# Nanobody swaps against a DUF7674 domain-containing protein

Target, a DUF7674 domain-containing protein: MLPDAKIPLLIAQQIPALSPGMEQTGPVTQTIRTFTAYTKQLINKGQLQEVKKCFSMAGVLYRNGSTLLKNAIEDVFLYSISPFLEAQQYIKESLPQSLKHLRNQHLKNTLC

Starting nanobody (both chains are numbered sequentially): EVQLVESGGGLVQAGGSLRLSCVASGIGFNLDLMAWYRQPPGNERDWVATIAGSTTFYADSVKGRFTVSRDNAKNTLYLQMNSLEPEDTATYYCWDLRRDIWGQGTLVTVSS

Modelled complex:
Amino acid sequence: MLPDAKIPLLIAQQIPALSPGMEQTGPVTQTIRTFTAYTKQLINKGQLQEVKKCFSMAGVLYRNGSTLLKNAIEDVFLYSISPFLEAQQYIKESLPQSLKHLRNQHLKNTLC
Amino acid sequence: EVQLVESGGGLVQAGGSLRLSCVASGIGFNLDLMAWYRQPPGNERDWVATIAGSTTFYADSVKGRFTVSRDNAKNTLYLQMNSLEPEDTATYYCWDLRRDIWGQGTLVTVSS
């Protein structure tokens, strides 16, 4: 399990454009809100290679994070990007398998 | 097919040193985001260290004693373990955090 205190530094190293947003620390959920907002900006700009990096990082955080971080990826990141996935099939194919499975489970639950 | 193979484990006296190796095989492999985990006998896996690009992070329990390095030309990740203690006894795994793959592990036993 990656410690929550190290998550902002990890994101900033892997996605340097987020370094300014990672300086303001708080609960790991706030870190994920900042990360999610940036990912949505990349989607809107059509910067697909950078979107793939963000999706890969989200997968890493989900698989290796605390329960709090996993819940933030599920409830903040995945929930917020889902409408864009419906609109842009190429972006949907970039989602890591663990997050594809999680999204599919959410879709089944909401359709009931 | 992508594989990770850990080696270099063994029996060592307390205060001793070991260097673990993790050799990656497969087409297009790179070691940009890698971790070392350990599983003590009868316990869950614990995070030991992460290397992300040129930046390294360590668990507090190993900071100052363990060093992660990599040789990209050989597709090899290293864990240099110094000042070993009996509490360091575990099976050590290298982990590719992006691909979510790990090796079979290498056992380190530290005797007092």
């Amino acid at each position: 399990m990656l410690p929550d205190a190290k998550i902002p530094l990890l994101i900033a190293q892997q996605i340097p454009a987020l370094s300014p947003g990672m300086e303001q620390t708080g609960p790991v959920t706030q870190t994920i809100r900042t990360f999610t907002a940036y990912t949505k900006q990349l989607i809107n700009k059509g910067q697909l290679q950078e979107v793939k990096k963000c999706f890969s990082m989200a997968g890493v955080l989900y698989r290796n994070g605390s329960t709090l971080l996993k819940n933030a990826i599920e409830d903040v990141f995945l929930y917020s990007i889902s409408p864009f996935l419906e609109a842009q099939q190429y972006i949907k194919e970039s989602l890591p398998q663990s997050l594809k499975h999680l999204r599919n489970q959410h879709l089944k639950n909401t359709l009931c | 097919e992508v594989q990770l193979v850990e080696s270099g484990g063994g029996l060592v006296q307390a205060g001793g040193s070991l260097r673990l190796s993790c050799v990656a095989s497969g087409i297009g492999f790179n070691l940009d985001l890698m971790a070392w985990y350990r599983q003590p006998p009868g316990n869950e896996r614990d995070w030991v260290a992460t290397i992300a690009g040129s930046t390294t992070f360590y668990a507090d329990s190993v900071k100052g004693r363990f060093t992660v390095s990599r040789d990209n030309a050989k597709n090899t990740l290293y864990l240099q373990m110094n000042s070993l203690e009996p509490e360091d006894t575990a099976t050590y795994y290298c982990w590719d955090l992006r691909r979510d793959i790990w090796g079979q592990g290498t056992l380190v036993t530290v005797s007092s």

Every structure here, and every gain, loss or tie, is a computed estimate rather than a measurement.

1. In the starting binder, Gly53 lies at the edge of target Gln13 and Gln14, Ser54 grazes Gln13, and Phe57 rests against Lys6, Leu9 and Leu10. Binder Leu97 touches target Val60 and hydrogen-bonds through its backbone to Arg63. What follows from swapping Gly53 to Ser, Ser54 to Thr, Phe57 to Tyr and Leu97 to Ile? Result: The candidate is far less likely to bind, by the model. It has no reliable placement on the target, and no single swap can be blamed.

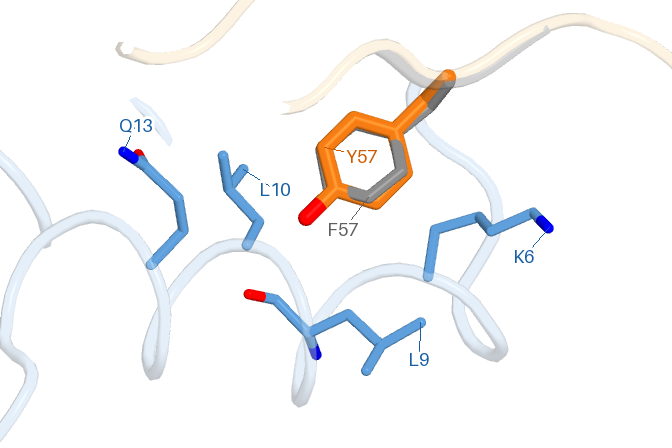
Phe57 to Tyr, overlaid on the starting pose by target Lys6, Leu9, Leu10 and Gln13, with the old side chain gray, the new one orange and target residues blue. In every panel, a dashed line is a polar contact in that particular model; the discussion ignores those that don't recur across predictions.

2. Binder Ala52 sits against target Gln13 and makes a backbone hydrogen bond to it, while Leu97 meets Val60 and Arg63. How do Ala52 to Thr and Leu97 to Ile fare together? Result: Predicted binding is greatly reduced, with no dependable pose. Both new side chains branch close to the backbone, which may crowd these sites.

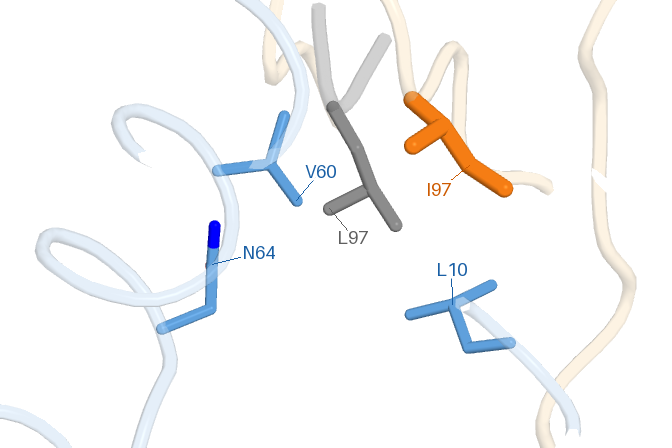
Leu97 to Ile, near target Leu10, Val60 and Asn64.

3. Binder Leu33 lies against target Gln14 and Val60, Ala52 and Ser54 face Gln13, and Leu97 meets Val60 and Arg63. What about Leu33 to Tyr, Ala52 to Leu, Ser54 to His and Leu97 to Met? Result: The candidate comes out behind in the prediction and docks differently. Tyr33 touches target Met1, Leu2 and Asn64, hydrogen-bonding to Asn64 and the Met1 backbone. Leu52 meets Leu2, Leu10 and Val60, Met97 meets Pro3, Lys6 and Leu10, and His54 has no lasting contact. The added bulk may not fit the original arrangement.

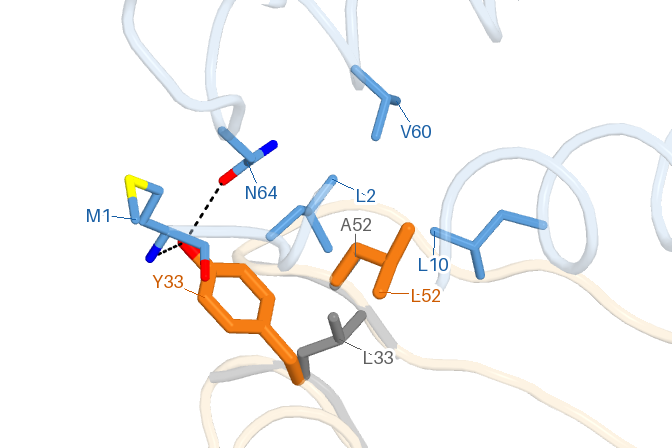
Leu33 to Tyr and Ala52 to Leu, with the old binder overlaid on the new pose by target Met1, Leu2, Leu10, Val60 and Asn64.

4. Binder Ser54 and Thr55, both in CDR2, only brush target Gln13. What is the effect of Ser54 to Thr with Thr55 to Leu? Result: A much weaker binder is expected, and the model cannot place it with confidence. Such faint original contacts do not explain the drop.

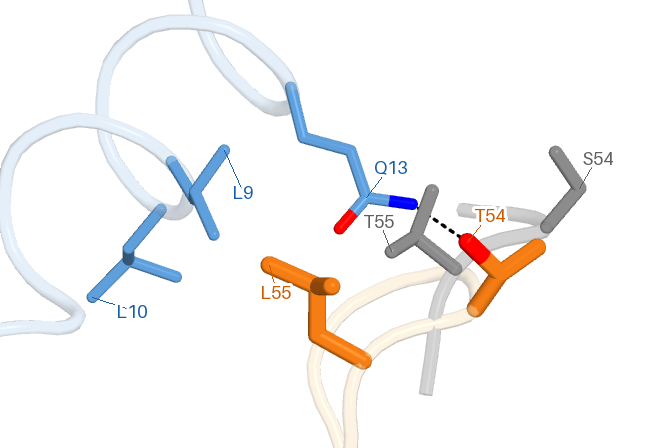
Thr55 to Leu and Ser54 to Thr, near target Leu9, Leu10 and Gln13.

5. Binder Asp100 forms a salt bridge with target Arg63. Binder Ala52 meets Gln13, Phe57 covers Lys6, Leu9 and Leu10, and Leu97 meets Val60 and Arg63. What happens with Ala52 to Ile, Phe57 to Tyr, Leu97 to Ser and Asp100 to Asn? Result: The candidate falls far behind in the prediction, without a settled pose. Losing the charge at 100 and the hydrophobic side chain at 97 could both contribute, but neither is isolated.

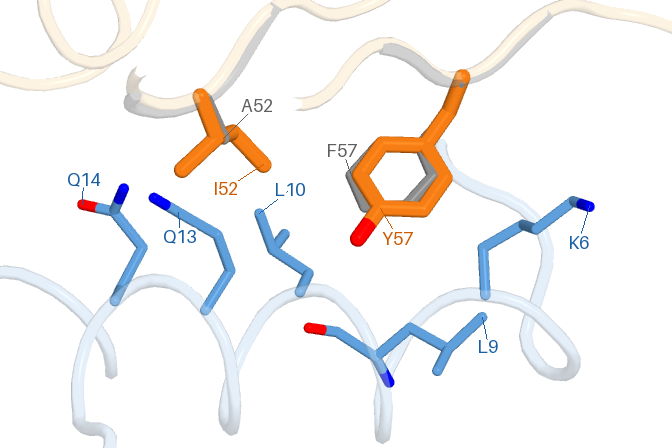
Phe57 to Tyr and Ala52 to Ile, overlaid on the starting pose by target Lys6, Leu9, Leu10, Gln13 and Gln14.

6. Binder Arg98, in CDR3, hydrogen-bonds to target Gln14 and Ser56, and through its backbone to Arg63. What does Arg98 to Tyr do alone? Result: It is predicted to bind far more weakly, and no trustworthy pose emerges. In this binder, tyrosine apparently does not make up for the arginine's hydrogen bonds.

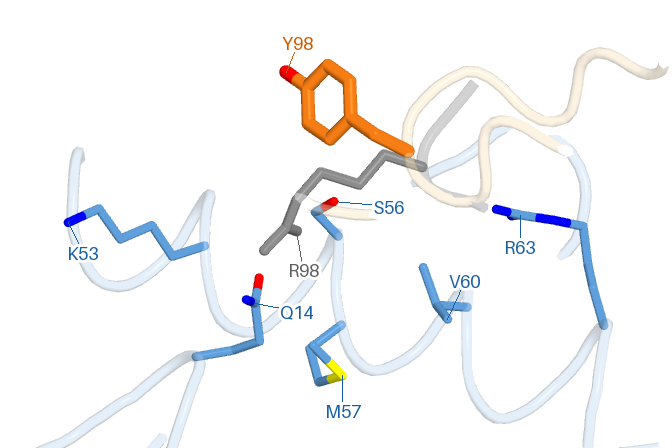
Arg98 to Tyr, overlaid on the starting pose by target Gln14, Lys53, Ser56, Met57, Val60 and Arg63.

7. Binder Asp32 hydrogen-bonds to target Gln14, Thr50 skims Leu2, Ala52 meets Gln13, and Leu97 meets Val60 and Arg63. How does a candidate with Asp32 to Ile, Thr50 to Tyr, Ala52 to Ser and Leu97 to Glu compare? Result: By the model it is much less likely to bind, and its position is uncertain. A charge beside hydrophobic Val60 could be costly, as could any of the other swaps.

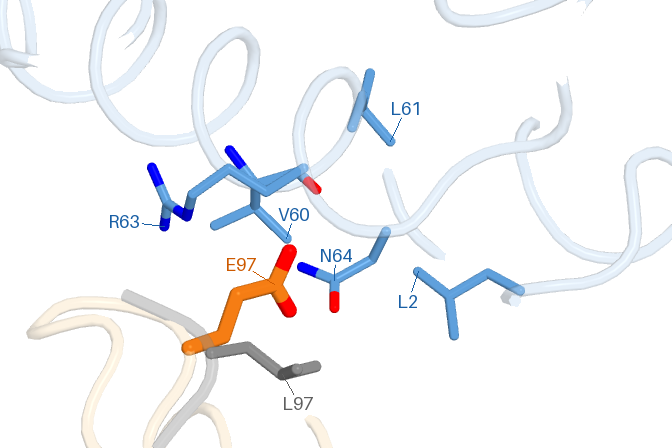
Leu97 to Glu, overlaid on the starting pose by target Leu2, Val60, Leu61, Arg63 and Asn64.

8. Binder Arg98 bonds to target Gln14, Ser56 and Arg63, whereas Arg99 makes no consistent contact. What comes of Arg98 to Trp with Arg99 to Lys? Result: Predicted binding is improved, and this becomes the current lead. Trp98 keeps a hydrogen bond to target Gln14 and lies against Gln14, Lys53, Ser56, Met57 and Val60, while Lys99 stays out of contact. Binder Asp32 gains a backbone bond to Gln14, Leu33 reaches Leu10 and Thr55 reaches Leu9, though Tyr37 loses its bond to Asn64. The broad ring covering a partly hydrophobic patch is a plausible cause, but the swaps were not separated.

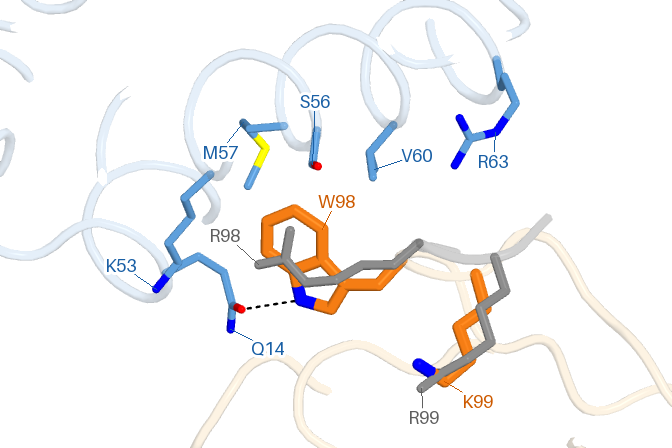
Arg98 to Trp and Arg99 to Lys, with target Gln14, Lys53, Ser56, Met57, Val60 and Arg63.

9. In the current lead, binder Thr55 touches target Leu9 and Gln13 and hydrogen-bonds to Gln13. What does Thr55 to Leu do alone? Result: The candidate is predicted to bind more tightly and becomes the current lead. Leu55 gives up the hydrogen bond but keeps both neighbors, and binder Tyr37 regains its bond to target Asn64. Leucine probably suits hydrophobic Leu9 better. The same swap was part of candidate 4's loss, so its value seems to depend on the surrounding sequence.

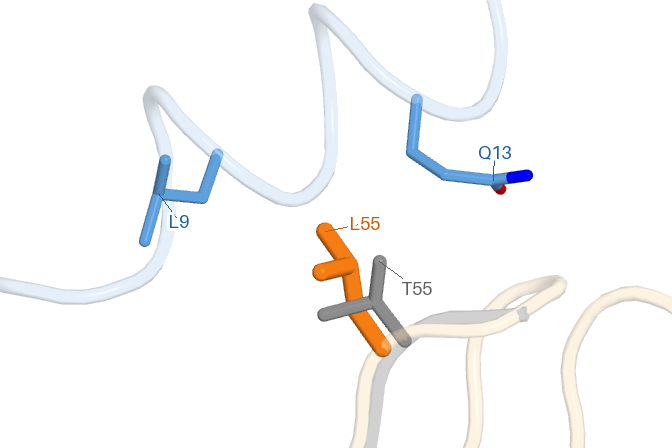
Thr55 to Leu, beside target Leu9 and Gln13.

10. Binder Ser54 still only grazes target Gln13. How does Ser54 to Thr fare by itself? Result: Predicted binding is essentially unchanged, so the swap is not kept. Thr54 touches Gln13 just as lightly, and binder Trp47 loses contact with target Leu2. At the rim of the interface, an extra methyl group seems to matter little.

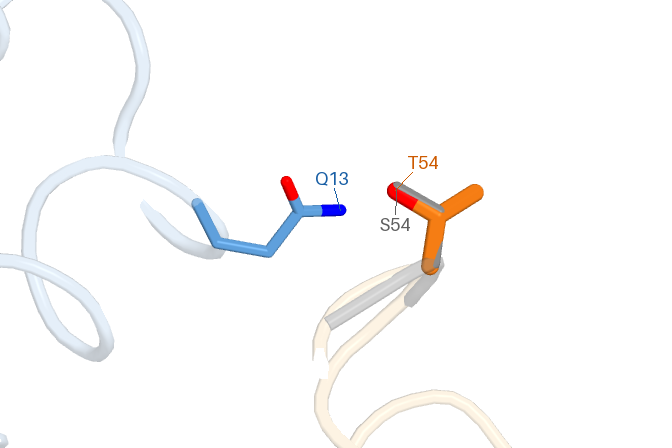
Ser54 to Thr, beside target Gln13.

11. Binder Asp32 bonds through its backbone to target Gln14, Ala52 skims Gln13 and Gln14, Phe57 covers Lys6, Leu9 and Leu10, and Trp98 bonds to Gln14 and covers the Met57 patch. What about Asp32 to Glu, Ala52 to Pro, Phe57 to Arg and Trp98 to Phe? Result: This is expected to be a far weaker binder than the current lead, with no reliable pose. Phenylalanine cannot make the ring's hydrogen bond, and arginine puts a positive charge near target Lys6, but these are only possible causes.

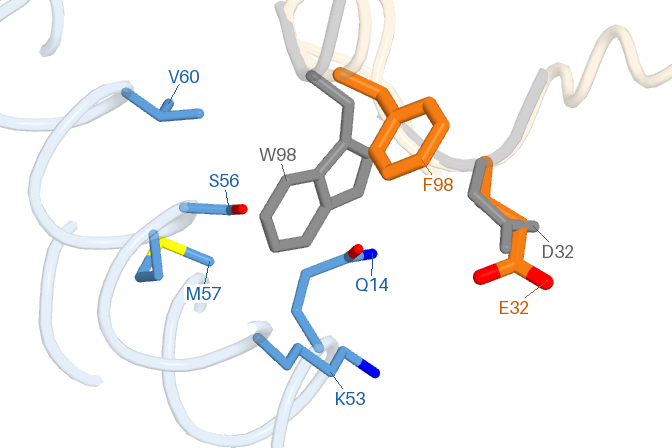
Trp98 to Phe and Asp32 to Glu, overlaid on the current lead's pose by target Gln14, Lys53, Ser56, Met57 and Val60.

12. Binder Leu33 now touches target Leu10, and Trp98 spans Gln14, Lys53, Ser56, Met57 and Val60. What follows from Leu33 to Phe with Trp98 to Tyr? Result: The pair comes out far behind in the prediction and cannot be placed confidently. A ring at 33 may be too bulky, though its effect cannot be told apart from that of Tyr98.

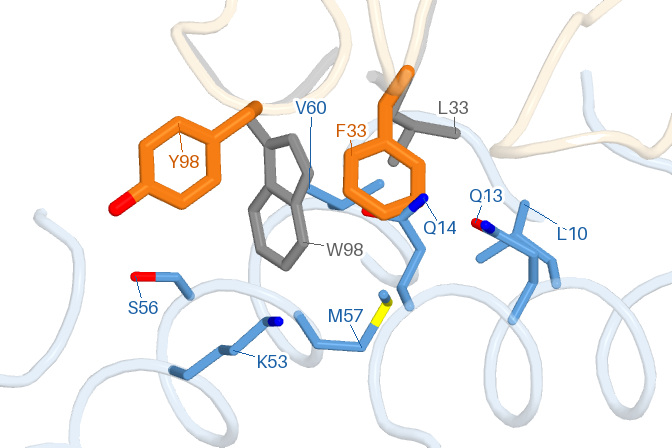
Trp98 to Tyr and Leu33 to Phe, overlaid on the current lead's pose by target Leu10, Gln13, Gln14, Lys53, Ser56, Met57 and Val60.

13. Binder Thr50 touches target Leu2, Gly53 skims Gln13 and Gln14, Phe57 covers Lys6, Leu9 and Leu10, and Leu97 bonds through its backbone to Arg63. What happens with Thr50 to Lys, Gly53 to Pro, Phe57 to Tyr and Leu97 to Met? Result: Predicted binding drops sharply, leaving no convincing pose. A charge against Leu2 or a proline stiffening CDR2 might be responsible.

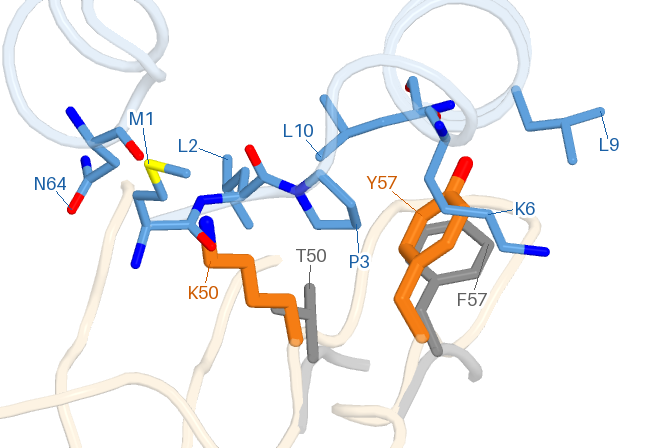
Phe57 to Tyr and Thr50 to Lys, overlaid on the current lead's pose by target Met1, Leu2, Pro3, Lys6, Leu9, Leu10 and Asn64.

14. Binder Leu33, in CDR1, rests on target Leu10. What does Leu33 to Val do alone? Result: The candidate is far less likely to bind, by the model, and finds no dependable pose. Valine is also hydrophobic but is shorter and branches earlier, so reach and shape probably matter here.

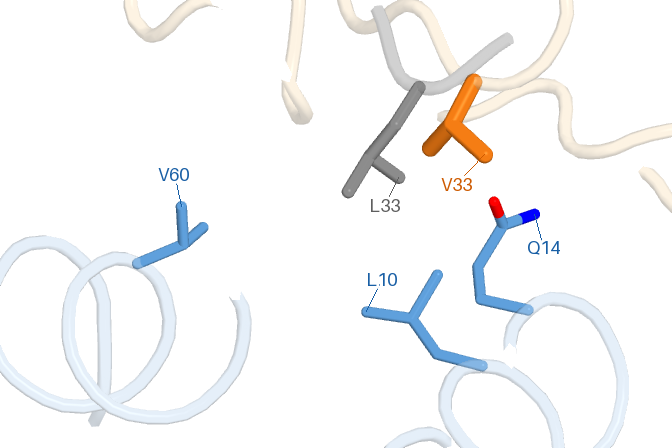
Leu33 to Val, near target Leu10, Gln14 and Val60.

15. Binder Phe57 lies across target Lys6, Leu9 and Leu10. How does Phe57 to Trp compare? Result: It is predicted to bind much more weakly. Trp57 keeps Lys6 and Leu10 but loses Leu9. In the framework, binder Trp47 loses target Met1 and Leu2, and Tyr37 trades its bond to Asn64 for one to the Met1 backbone. The larger ring may disturb how the framework meets the target's N-terminus.

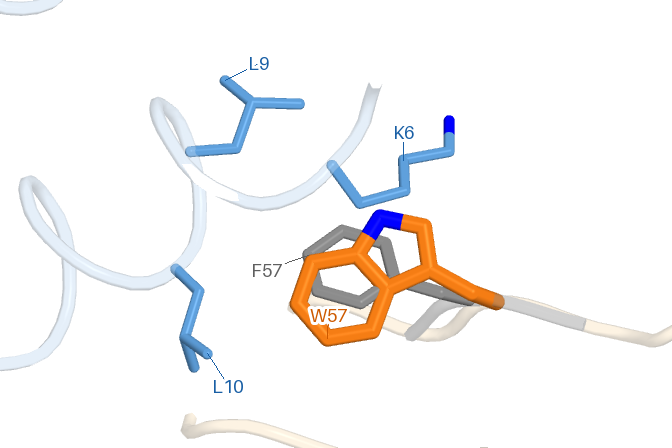
Phe57 to Trp, against target Lys6, Leu9 and Leu10.

16. Binder Ala52 and Ser54 skim target Gln13, Leu55 touches Leu9 and Gln13, and Asp100 pairs with Arg63. What comes of Ala52 to Pro, Ser54 to Glu, Leu55 to Asn and Asp100 to Glu? Result: A much weaker binder is expected, with no settled placement. Polar Asn55 gives up a hydrophobic partner for target Leu9, which is one suspect among several.

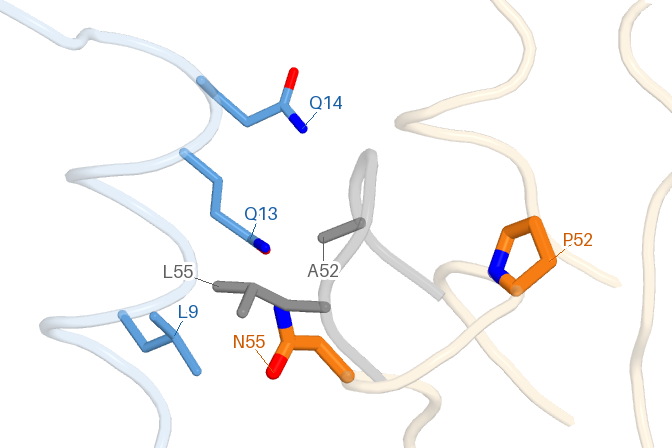
Leu55 to Asn and Ala52 to Pro, near target Leu9, Gln13 and Gln14.

17. Binder Asp100 lies against target Arg63 and forms a salt bridge with it. What is the effect of Asp100 to Tyr? Result: Predicted binding is greatly reduced. Tyr100 still touches Arg63 but cannot pair with its charge. Binder Asp32 also loses its backbone bond to target Gln14, Leu33 loses Leu10 and Trp47 loses Leu2. The salt bridge may help hold the wider interface in position.

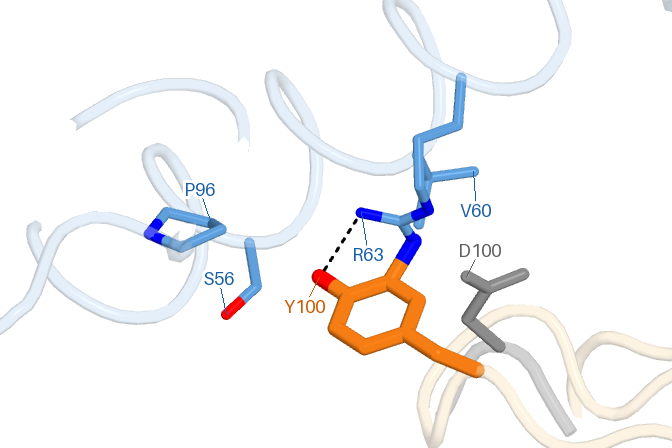
Asp100 to Tyr, near target Ser56, Val60, Arg63 and Pro96.

18. Binder Phe29 makes no lasting contact, Ser54 grazes target Gln13, Phe57 covers Lys6, Leu9 and Leu10, and Trp98 bonds to Gln14 and covers the Met57 patch. What about Phe29 to Ser, Ser54 to Thr, Phe57 to Ile and Trp98 to Tyr? Result: The candidate comes out ahead in the prediction and becomes the current lead. Ser29 stays clear and Thr54 still grazes Gln13. Ile57 meets target Pro3 and Lys6, while Tyr98 keeps the Gln14 bond and touches Gln14, Ser56, Met57 and Val60. Binder Leu55 gains Leu10, Leu97 gains Val60, and Leu33 moves from Leu10 to Val60. Smaller side chains may let the leucines settle in, but no one swap earns the credit. Tyr98 also appeared in the losses of candidates 6 and 12, so it seems to need suitable company.

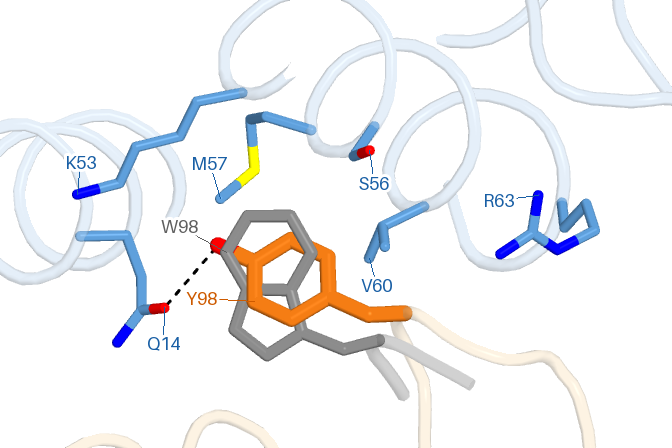
Trp98 to Tyr, with target Gln14, Lys53, Ser56, Met57, Val60 and Arg63.

19. Binder Leu33 now rests on target Val60, and Asp100 keeps its salt bridge to Arg63. How do Leu33 to Met and Asp100 to Gln fare? Result: The candidate is predicted to bind far more weakly than the current lead. Met33 touches target Gln14 and Val60, and Gln100 touches Arg63 without a salt bridge. Binder Asp32 loses its backbone bond to Gln14, and Tyr98 loses Met57. The echo of candidate 17 points to the lost charge, although Met33 may contribute.

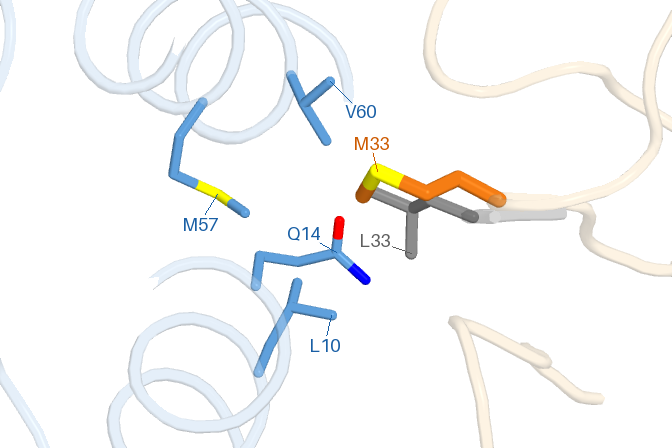
Leu33 to Met, near target Leu10, Gln14, Met57 and Val60.

Candidate 18 is the best overall, with a confidently modelled interface and far stronger predicted binding than the start. It carries Phe29 to Ser, Ser54 to Thr, Thr55 to Leu, Phe57 to Ile, Arg98 to Tyr and Arg99 to Lys.

Its sequence: EVQLVESGGGLVQAGGSLRLSCVASGIGSNLDLMAWYRQPPGNERDWVATIAGTLTIYADSVKGRFTVSRDNAKNTLYLQMNSLEPEDTATYYCWDLYKDIWGQGTLVTVSS

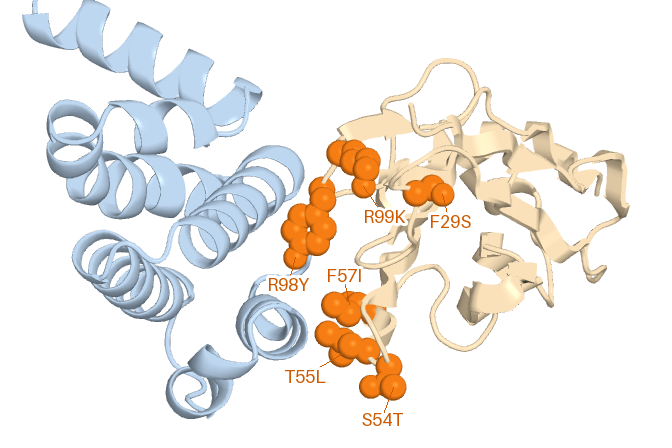
The final complex, with the target pale blue, the binder pale orange and side chains that differ from the start as orange spheres.

For this target, the predictions favor hydrophobic cover held by a few polar anchors. In CDR3, they favor aspartate at binder position 100 to pair with target Arg63, and leucine at 97 against Val60. Position 98 suits a ring that can hydrogen-bond to Gln14 while covering Ser56, Met57 and Val60: tryptophan, or tyrosine alongside the other final swaps. In CDR2, they favor leucine at 55 over target Leu9, Leu10 and Gln13, and a moderately sized hydrophobic residue at 57 by Lys6. The best design also retains binder Leu33 against target Val60, Asp32 and Ala52 at Gln14, Tyr37 bonded to Asn64, and Trp47 and Thr50 against the N-terminal loop.

The predictions argue against removing the charge at 100, shortening Leu33 to valine or enlarging 57 to tryptophan. Every candidate that changed Ala52 or Leu97 also fell behind, though always with other swaps present. Leu55 and Tyr98 each appeared in both gains and losses, so a swap is best judged in the sequence that will carry it.